The starting design was an antibody Fv modelled against a largely helical face of the toxin ParE1/3/4 from Alphaproteobacteria. Nothing was measured in a laboratory: every structure and outcome was a computational prediction.

Target sequence: MKLRYSRGALADLEEIFSYIARDNPRAAARLVERIERVSSLIADQPYIGMVTRNARVRRFPIGNYLIVYEIDVDEVIIQYVRHGARRRPWEGER

Starting design, numbered sequentially along each chain: VH: EVQLVESGGGLVQPGGSLRLSCAASGFKETFHFDHWVRQAPGKGLEWVASIIPVFGRTSYADSVKGRFTISADTSKNTAYLQMNSLRAEDTAVYYCARLNFSGNIYWGQGTLVTVSS VL: DIQMTQSPSSLSASVGDRVTITCRASQSIDNYLAWYQQKPGKAPKLLIYSASSLQSGVPSRFSGSRSGTDFTLTISSLQPEDFATYYCQQDYSFPWTFGQGTKVEIK

Predicted complex (target, then binder):
């Protein structure tokens, strides 16, 4: 299937990159590249992720992160990339 | 096959402006850096500016801050360097380079900018 | 910004000689150092990345090593095609910085 990133996923990846890049831009780049590589594998096998209450939405863990994606007609859409400890928007961590 | 092609170099008077383009083709990666690196005649390599196009994140060498602006158009897979208030010391061959987040780097052929009265 | 101090500025050597070029970083850059070869009128060519990893297609006579903030490019047996200028470059943090270059001349 085709792979696409939502604007929300790109914002999440930019936040992850910026946090790590304060100390090590190359480590930040390697992590984002690893997430990109896993996202491509998901596009090849869209149903390997954990199901959610939405039949079209699945989750796939990678390290301390969770890829949340949607399966559409002919594409996989990466909707969010969340850190496990920071997935709740009301917790005030930033 | 991947390719980077610079364009927009030429002769310009001091205080003038010039816009360089770096057109990329054949690349499949979403996440990468685009860089401008220059080399004055007979001199070494000097990094000028970088952008991560998908994030819009930019960096500049001190020698060009406030005068040069790097930008990108992801729909055209092209990076730009807008050069304003040009000085004789900006005379150089300008290379673009793309660093994929995987660590692979690719270079264009360079375009000559001459700043002279 | 991180300054890269490269030495020597130039050297002359004979075919078959062992050539050593050094680069010192003004602060710790871990192993985030690259070595480039540049021939006249051409773009730089990557030889070594991550201080000691040989780029695909680069002859095995090229090697890199690290001791703290001191980095070394070695050509074990200089060949006629190795006439070029060599640059180190740190890619630890932005902005990127290069050494001033080492011109290698074949006698």
């Amino acid at each position: 299937m085709k792979l696409r990133y939502s604007r929300g996923a790109l914002a999440d990846l930019e936040e992850i990159f910026s946090y790590i890049a304060r100390d090590n831009p190359r480590a930040a780049a390697r992590l984002v590249e690893r997430i990109e590589r896993v996202s491509s594998l998901i596009a090849d096998q869209p149903y390997i992720g954990m199901v959610t209450r939405n039949a079209r939405v699945r989750r796939f863990p990678i390290g301390n992160y969770l890829i949340v994606y949607e399966i559409d007609v002919d594409e996989v859409i990466i909707q969010y990339v969340r850190h496990g400890a920071r997935r709740r928007p009301w917790e005030g961590e930033r | 096959e991947v390719q980077l092609v610079e364009s927009g170099g030429g002769l310009v008077q001091p205080g003038g402006s010039l816009r360089l383009s770096c057109a990329a083709s054949g690349f499949k990666e979403t996440f990468h850096f685009d860089h401008w690196v220059r080399q004055a005649p007979g001199k070494g390599l000097e990094w000028v500016a970088s952008i991560i196009p998908v994030f819009g994140r930019t960096s500049y060498a001190d020698s060009v801050k406030g005068r040069f602006t790097i930008s990108a158009d992801t729909s055209k897979n092209t990076a730009y360097l807008q050069m304003n208030s040009l000085r004789a010391e900006d005379t150089a061959v300008y290379y673009c380079a793309r660093l994929n987040f995987s660590g692979n780097i690719y270079w264009g052929q360079g375009t000559l900018v001459t700043v002279s009265s | 910004d991180i300054q890269m101090t490269q030495s020597p500025s130039s050297l002359s050597a004979s075919v078959g000689d062992r050539v050593t070029i050094t680069c010192r970083a003004s602060q710790s850059i871990d192993n985030y150092l690259a070595w480039y070869q540049q021939k006249p009128g051409k773009a730089p060519k990557l030889l070594i990345y991550s201080a000691s990893s040989l780029q695909s297609g680069v002859p095995s006579r090229f090697s890199g090593s690290r001791s703290g903030t001191d980095f070394t490019l070695t050509i074990s047996s200089l060949q006629p095609e190795d006439f070029a200028t060599y640059y180190c470059q740190q890619d630890y943090s932005f902005p990127w910085t290069f050494g001033q270059g080492t011109k290698v001349e074949i006698k």

Heavy-chain F31, F33, F55 and F101 covered a mostly hydrophobic patch that included target L10, L13, F17, A29 and V32, with the acidic E14, E33 and E36 alongside. The light chain lay against the more polar stretch around target P25, R26 and R30. Each candidate was made from, and compared with, the best design so far, called the parent.

## Candidate 1

The mutations evaluated were heavy-chain T to Q at position 30 and R to S at position 57, and the result was predicted to bind about as tightly as the parent. Heavy-chain T30 had made a backbone hydrogen bond to target E36, while R57 had rested on target F17 and hydrogen-bonded to S18. Both replacements only grazed the target, suggesting that those contacts were dispensable. The parent was kept.

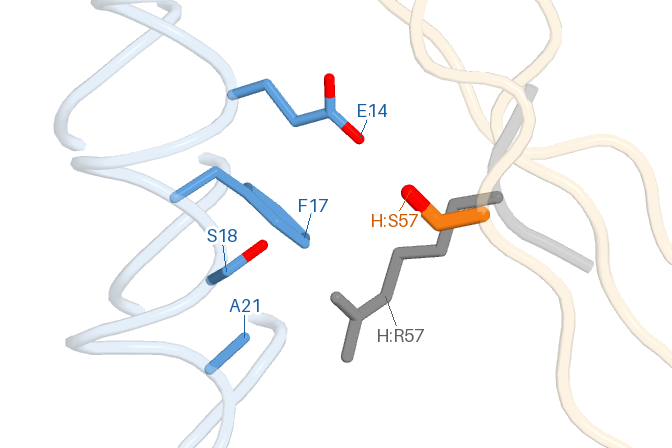
Heavy-chain R to S at position 57, with the old side chain gray, the new one orange, and target E14, F17 and S18 blue. Throughout, dashed lines are the polar contacts of just the one model drawn; the text counts only contacts that most of the models share.

## Candidate 2

The variant with heavy-chain I to W at position 52, R to V at position 57 and F to L at position 101 greatly underperformed the parent in predicted binding. All the original residues had touched target F17, and heavy-chain F101 had also reached target A29, V32 and E33. The candidate could not be placed reliably, perhaps because the fit around F17 was disrupted.

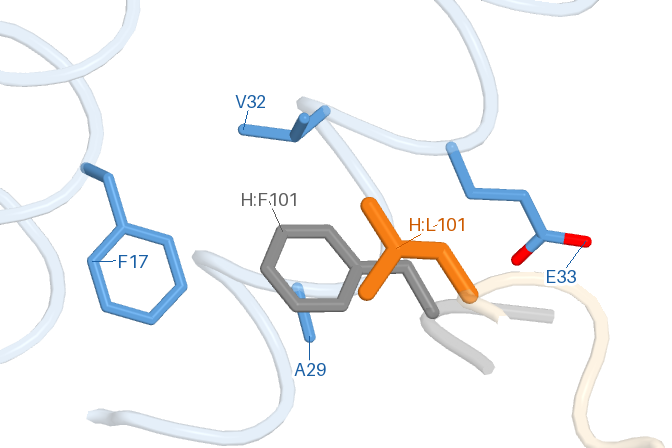
Heavy-chain F to L at position 101, with target F17, A29, V32 and E33.

## Candidate 3

The verdict on heavy-chain F to L at position 31 with light-chain Y to S at position 92 was much poorer predicted binding. Heavy-chain F31 had spanned target Y5, L10, L13, V32 and E36, whereas light-chain Y92 had only skimmed target D23 through R26. No dependable complex emerged. Leucine's smaller surface was the likelier cause, although neither mutation was tested alone.

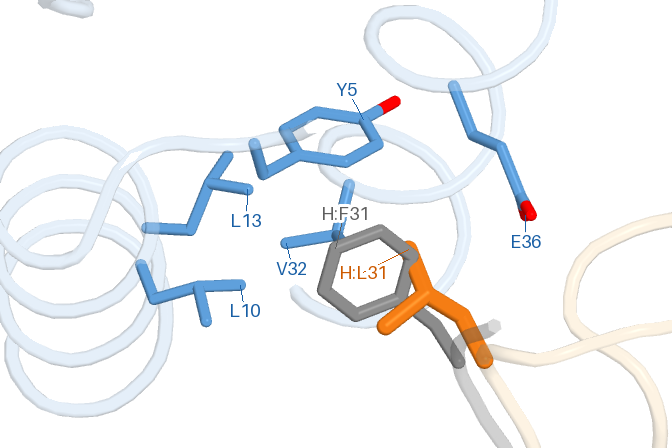
Heavy-chain F to L at position 31, with target Y5, L10, L13 and V32.

## Candidate 4

Carrying heavy-chain F to I at position 33 and light-chain Y to W at position 32, the binder formed a far weaker predicted interaction than the parent. The phenylalanine had touched target F17 and A29; the tyrosine had lain against target R26 and R30, hydrogen-bonding to the latter. The new binding mode was uncertain, but altered shape at either position could have spoiled the fit.

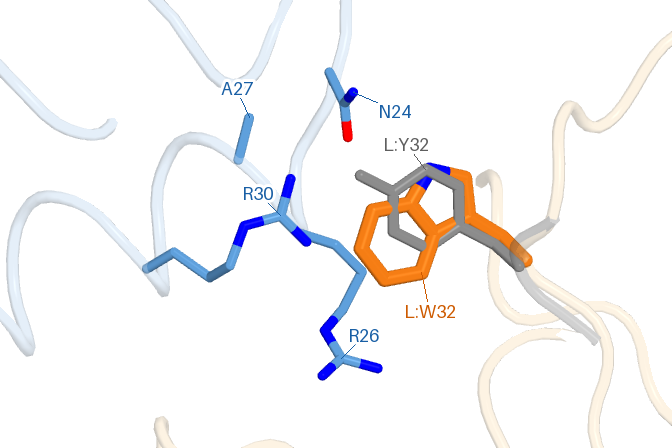
Light-chain Y to W at position 32, overlaid on the parent's pose, with target R26 and R30.

## Candidate 5

Under evaluation next were light-chain Y to M at position 32 and D to A at position 91, which gave a binder predicted to be about as tight as the parent. Methionine stayed against target R26 but gave up the contacts with R30, and alanine removed a salt bridge to R26. These polar interactions apparently contributed little net benefit. Neither mutation was retained.

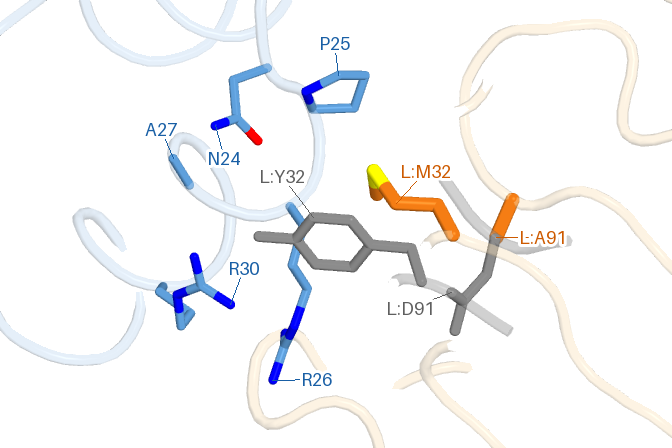
Light-chain Y to M at position 32 and D to A at position 91, with target R26 and R30.

## Candidate 6

With heavy-chain S to G at position 102 and light-chain S to P at position 93, the variant outperformed the parent in predicted binding. The serines had touched target E33 and P25, respectively; glycine scarcely reached E33, and proline made no lasting contact. Heavy-chain F33 also eased away from target F17, and light-chain Y32 from target R30. The contacts did not explain the gain, although glycine and proline can change a loop's preferred shape. This candidate became the parent.

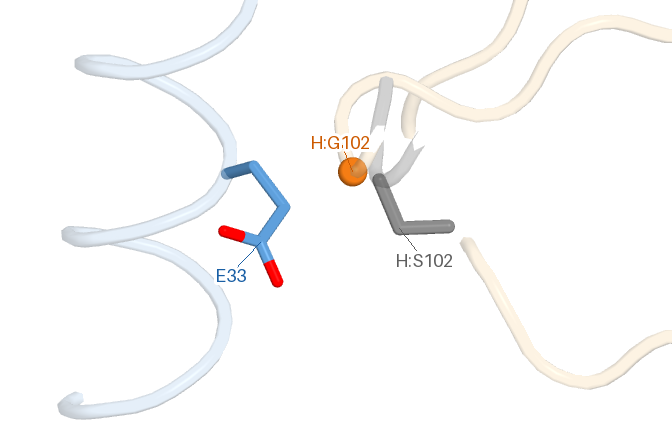
Heavy-chain S to G at position 102, with target E33.

## Candidate 7

For heavy-chain E to R at position 29 with light-chain P to R at position 93, the result was poorer predicted binding. Where glutamate had merely brushed target E36, heavy-chain R29 formed salt bridges with target E33 and E36. Light-chain R93 added a hydrogen bond, absent with proline, to the backbone of target D23. These seemingly favorable contacts left the decline unexplained.

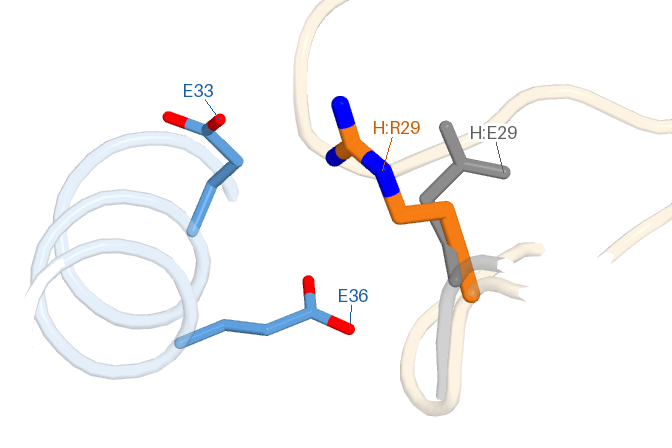
Heavy-chain E to R at position 29, with target E33 and E36.

## Candidate 8

Bearing heavy-chain E to Y at position 29, T to I at position 30 and G to S at position 102, the binder made a weaker predicted interaction than the parent. Tyrosine, like glutamate, hardly met target E36. Isoleucine kept threonine's contact with target Y5, but the backbone hydrogen bond to E36 disappeared, as did a bond from light-chain Y92 to the target D23 backbone. Serine regained target E33, and heavy-chain F33 settled onto target F17 and A29. Restoring serine may nevertheless have undone part of the earlier gain.

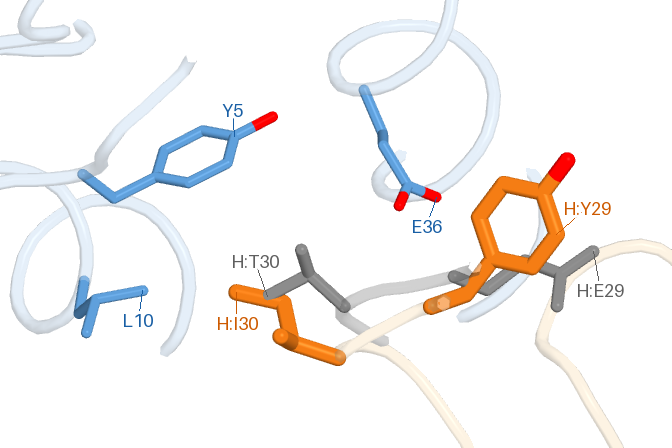
Heavy-chain E to Y at position 29 and T to I at position 30, with target Y5 and E36.

## Candidate 9

This candidate combined heavy-chain F to S at position 31 and F to I at position 55 with light-chain S to D at position 50, and was predicted to bind far more loosely than the parent. Heavy-chain F55 had covered target L13, E14 and F17, sharing L13 with heavy-chain F31, while light-chain S50 had only grazed target R26. No reliable placement remained, plausibly because the lost rings left the hydrophobic patch poorly covered.

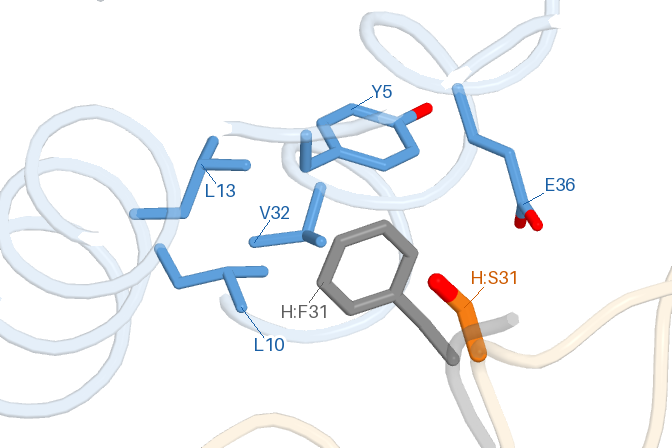
Heavy-chain F to S at position 31, overlaid on the parent's pose, with target L10, L13 and V32.

## Candidate 10

Predicted binding with heavy-chain F to A at position 33, F to I at position 55 and F to T at position 101 fell far short of the parent's. Heavy-chain F55 and F101 had pressed against target F17, which heavy-chain F33 touched only lightly in this parent. The new complex was too uncertain to interpret, but the smaller side chains probably could not fill the same space.

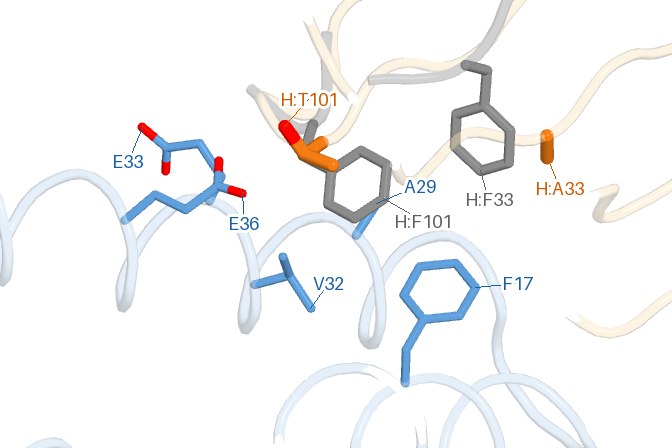
Heavy-chain F to A at position 33 and F to T at position 101, with target F17, A29 and V32.

## Candidate 11

The outcome of heavy-chain T to L at position 30 and L to D at position 99, with light-chain P to R at position 93, was improved predicted binding. Heavy-chain L99 had made no consistent contact, whereas D99 formed a salt bridge with target R26. Heavy-chain L30 kept contact with target Y5 without threonine's backbone bond to E36. Light-chain R93 took over from light-chain Y92 in bonding to the target D23 backbone. Heavy-chain F33 closed onto target F17 and A29, and heavy-chain R57 onto target S18.

Pairing an acid with target R26 was an attractive explanation, since light-chain R93 had also appeared in the weaker-ranked candidate 7, but no variant isolated it. All three mutations passed into the new parent.

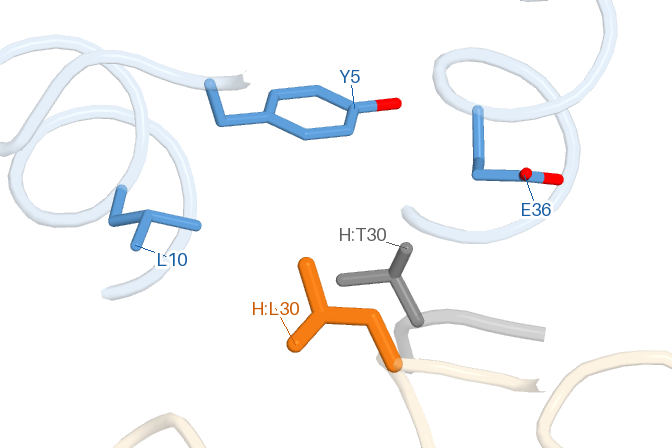
Heavy-chain T to L at position 30, with target Y5, L10 and E36.

## Candidate 12

Carrying heavy-chain F to Y at position 31 and F to D at position 101, the binder was predicted to interact much more weakly than the parent. Both rings had occupied the surface around target V32, near E33 and E36. No trustworthy arrangement was found. Burying a hydroxyl, or bringing a negative charge near those glutamates, could have been costly.

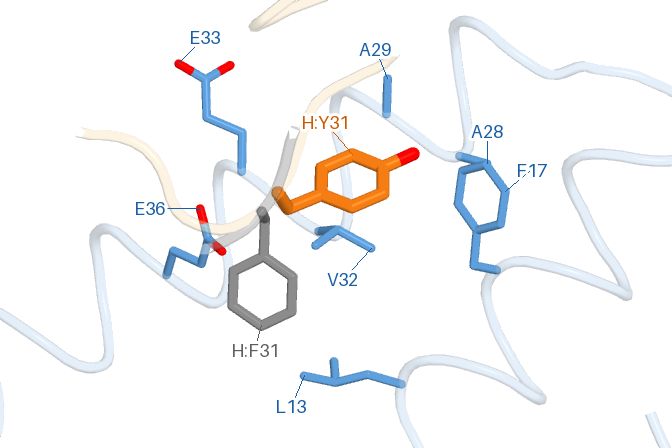
Heavy-chain F to Y at position 31, with target L13, F17, V32 and E36.

## Candidate 13

Heavy-chain F to H at position 55 and R to M at position 57 were evaluated together, giving a predicted binder much looser than the parent. The phenylalanine had covered target L13, E14 and F17; the arginine had touched F17 and S18 and, by now, formed a salt bridge with E14. The candidate's orientation was unresolved. Because candidate 1 had tolerated losing the arginine, albeit in an earlier parent, the smaller, more polar histidine was the stronger suspect.

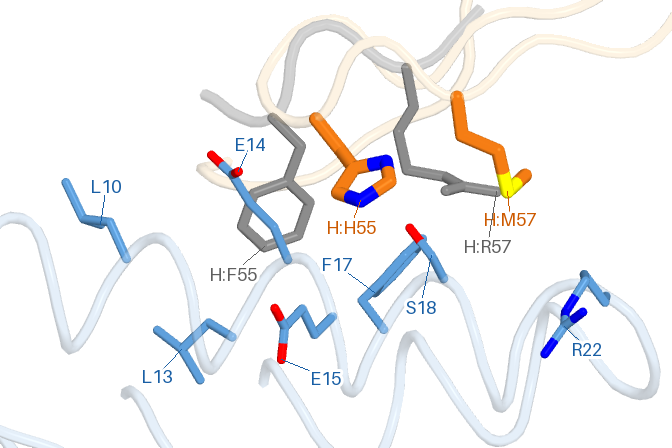
Heavy-chain F to H at position 55 and R to M at position 57, with target L13, E14 and F17.

## Candidate 14

The variant with heavy-chain F to R at position 55 and R to Q at position 57 underperformed the parent by a wide margin in predicted binding. It had no dependable docking position. Although arginine might have paired with target E14, it probably replaced the ring poorly against target L13 and F17, and neutral glutamine could not preserve the original salt bridge.

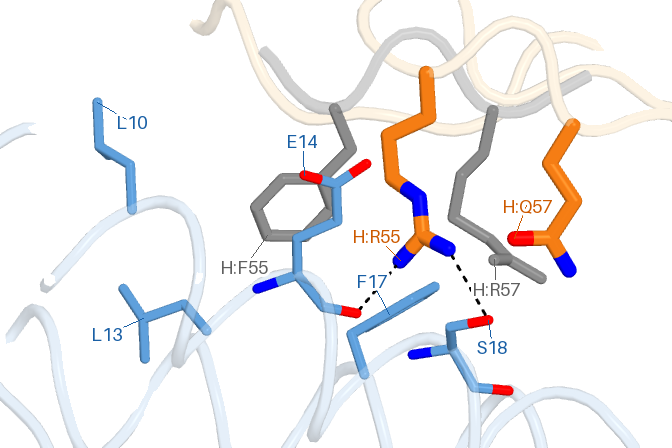
Heavy-chain F to R at position 55 and R to Q at position 57, with target L13, E14 and F17.

## Candidate 15

The verdict on heavy-chain F to W at position 55, R to L at position 57 and F to Y at position 101 was poorer predicted binding. Tryptophan kept the old contacts, reached target V32 and hydrogen-bonded to the L10 backbone, while heavy-chain L30 gained a backbone bond to target E36. However, leucine at position 57 lost target E14 and S18, and tyrosine lost target F17. Keeping large aromatic rings may have preserved the binding mode without matching the parent's fit.

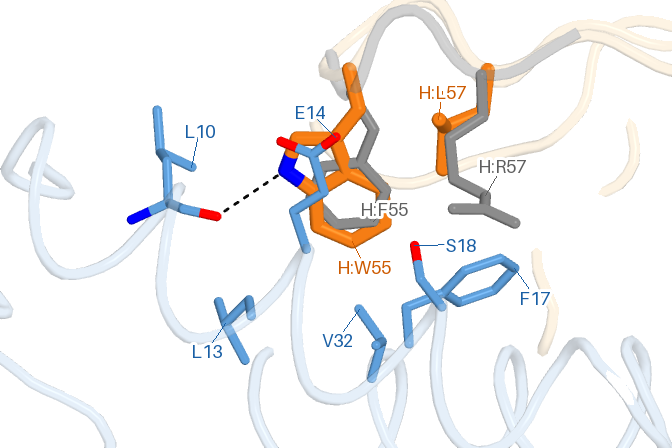
Heavy-chain F to W at position 55 and R to L at position 57, with target L10, E14 and F17.

## Candidate 16

With heavy-chain L to S at position 30 and G to Q at position 102, plus light-chain R to Y at position 93, the binder formed a much weaker predicted interaction than the parent. The original residues had, respectively, touched target Y5, skimmed E33 and bonded to the D23 backbone. The candidate could not be positioned with confidence, leaving the cause open; glutamine may have crowded a loop suited to glycine.

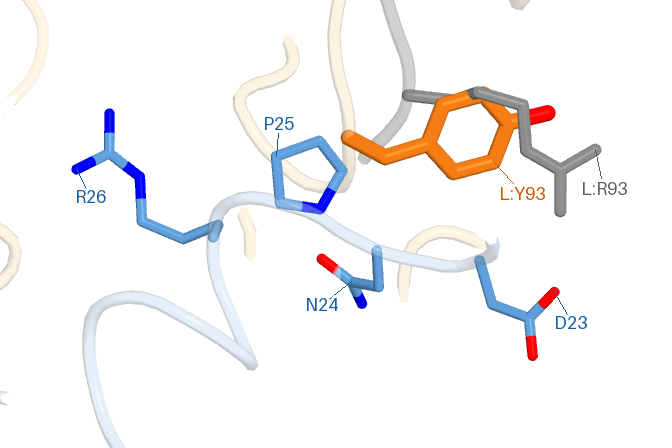
Light-chain R to Y at position 93, overlaid on the parent's pose, with target D23 through R26.

## Candidate 17

The mutations evaluated were heavy-chain F to W at position 33 and I to R at position 52, and the binder was predicted to be far looser than the parent. Both original residues had rested on target F17, with the phenylalanine also meeting A29. No reliable complex resulted, possibly because this nonpolar site could not accept the added bulk or charge.

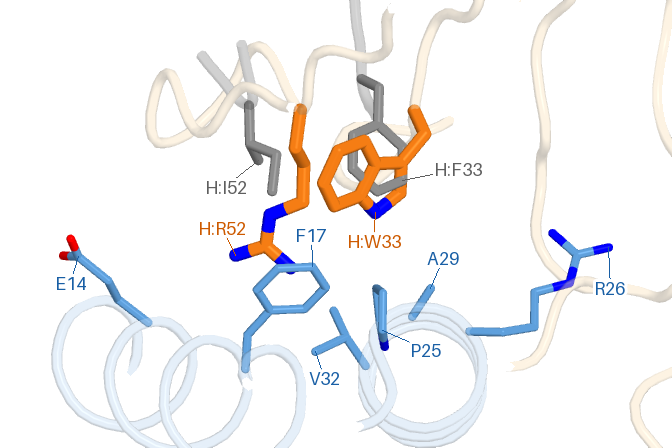
Heavy-chain F to W at position 33 and I to R at position 52, with target F17 and A29.

## The resulting design

Candidate 11 was the best design overall, with better predicted binding than the start. It carried heavy-chain T to L at position 30, L to D at position 99 and S to G at position 102, and light-chain S to R at position 93.

Final sequence: VH: EVQLVESGGGLVQPGGSLRLSCAASGFKELFHFDHWVRQAPGKGLEWVASIIPVFGRTSYADSVKGRFTISADTSKNTAYLQMNSLRAEDTAVYYCARDNFGGNIYWGQGTLVTVSS VL: DIQMTQSPSSLSASVGDRVTITCRASQSIDNYLAWYQQKPGKAPKLLIYSASSLQSGVPSRFSGSRSGTDFTLTISSLQPEDFATYYCQQDYRFPWTFGQGTKVEIK

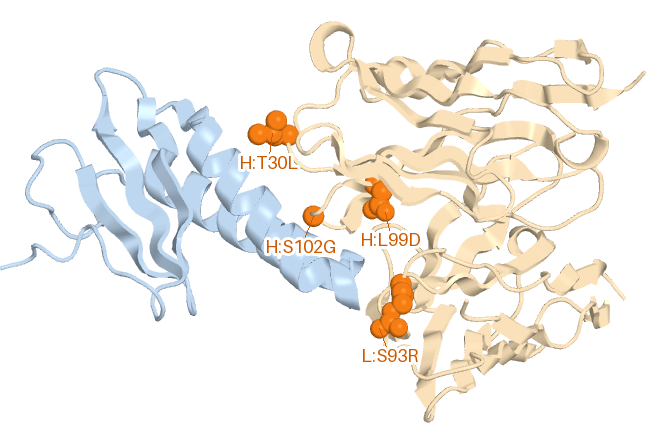
The whole final complex, with the target pale blue, the binder pale orange and side chains that differ from the start as orange spheres.

The predictions favored an aromatic core over target L10, L13, F17, A29 and V32: phenylalanine at heavy-chain positions 31, 33, 55 and 101, supported by the aliphatic heavy-chain I52 and V54. Every candidate that altered one of these rings fared worse, though always with other mutations present. Smaller, polar or charged replacements were the ones to avoid most, and larger aromatics brought no evident advantage.

Around that core, the predictions favored a combination of heavy-chain leucine at position 30 against target Y5, aspartate at 99 opposite target R26 and glycine at 102, with light-chain arginine at 93 reaching the target D23 backbone. Heavy-chain position 57 and light-chain positions 32 and 91 tolerated some substitutions in the starting design. Added salt bridges alone did not guarantee better predicted binding, and the gains came from changing the surrounding loops while leaving the aromatic core intact.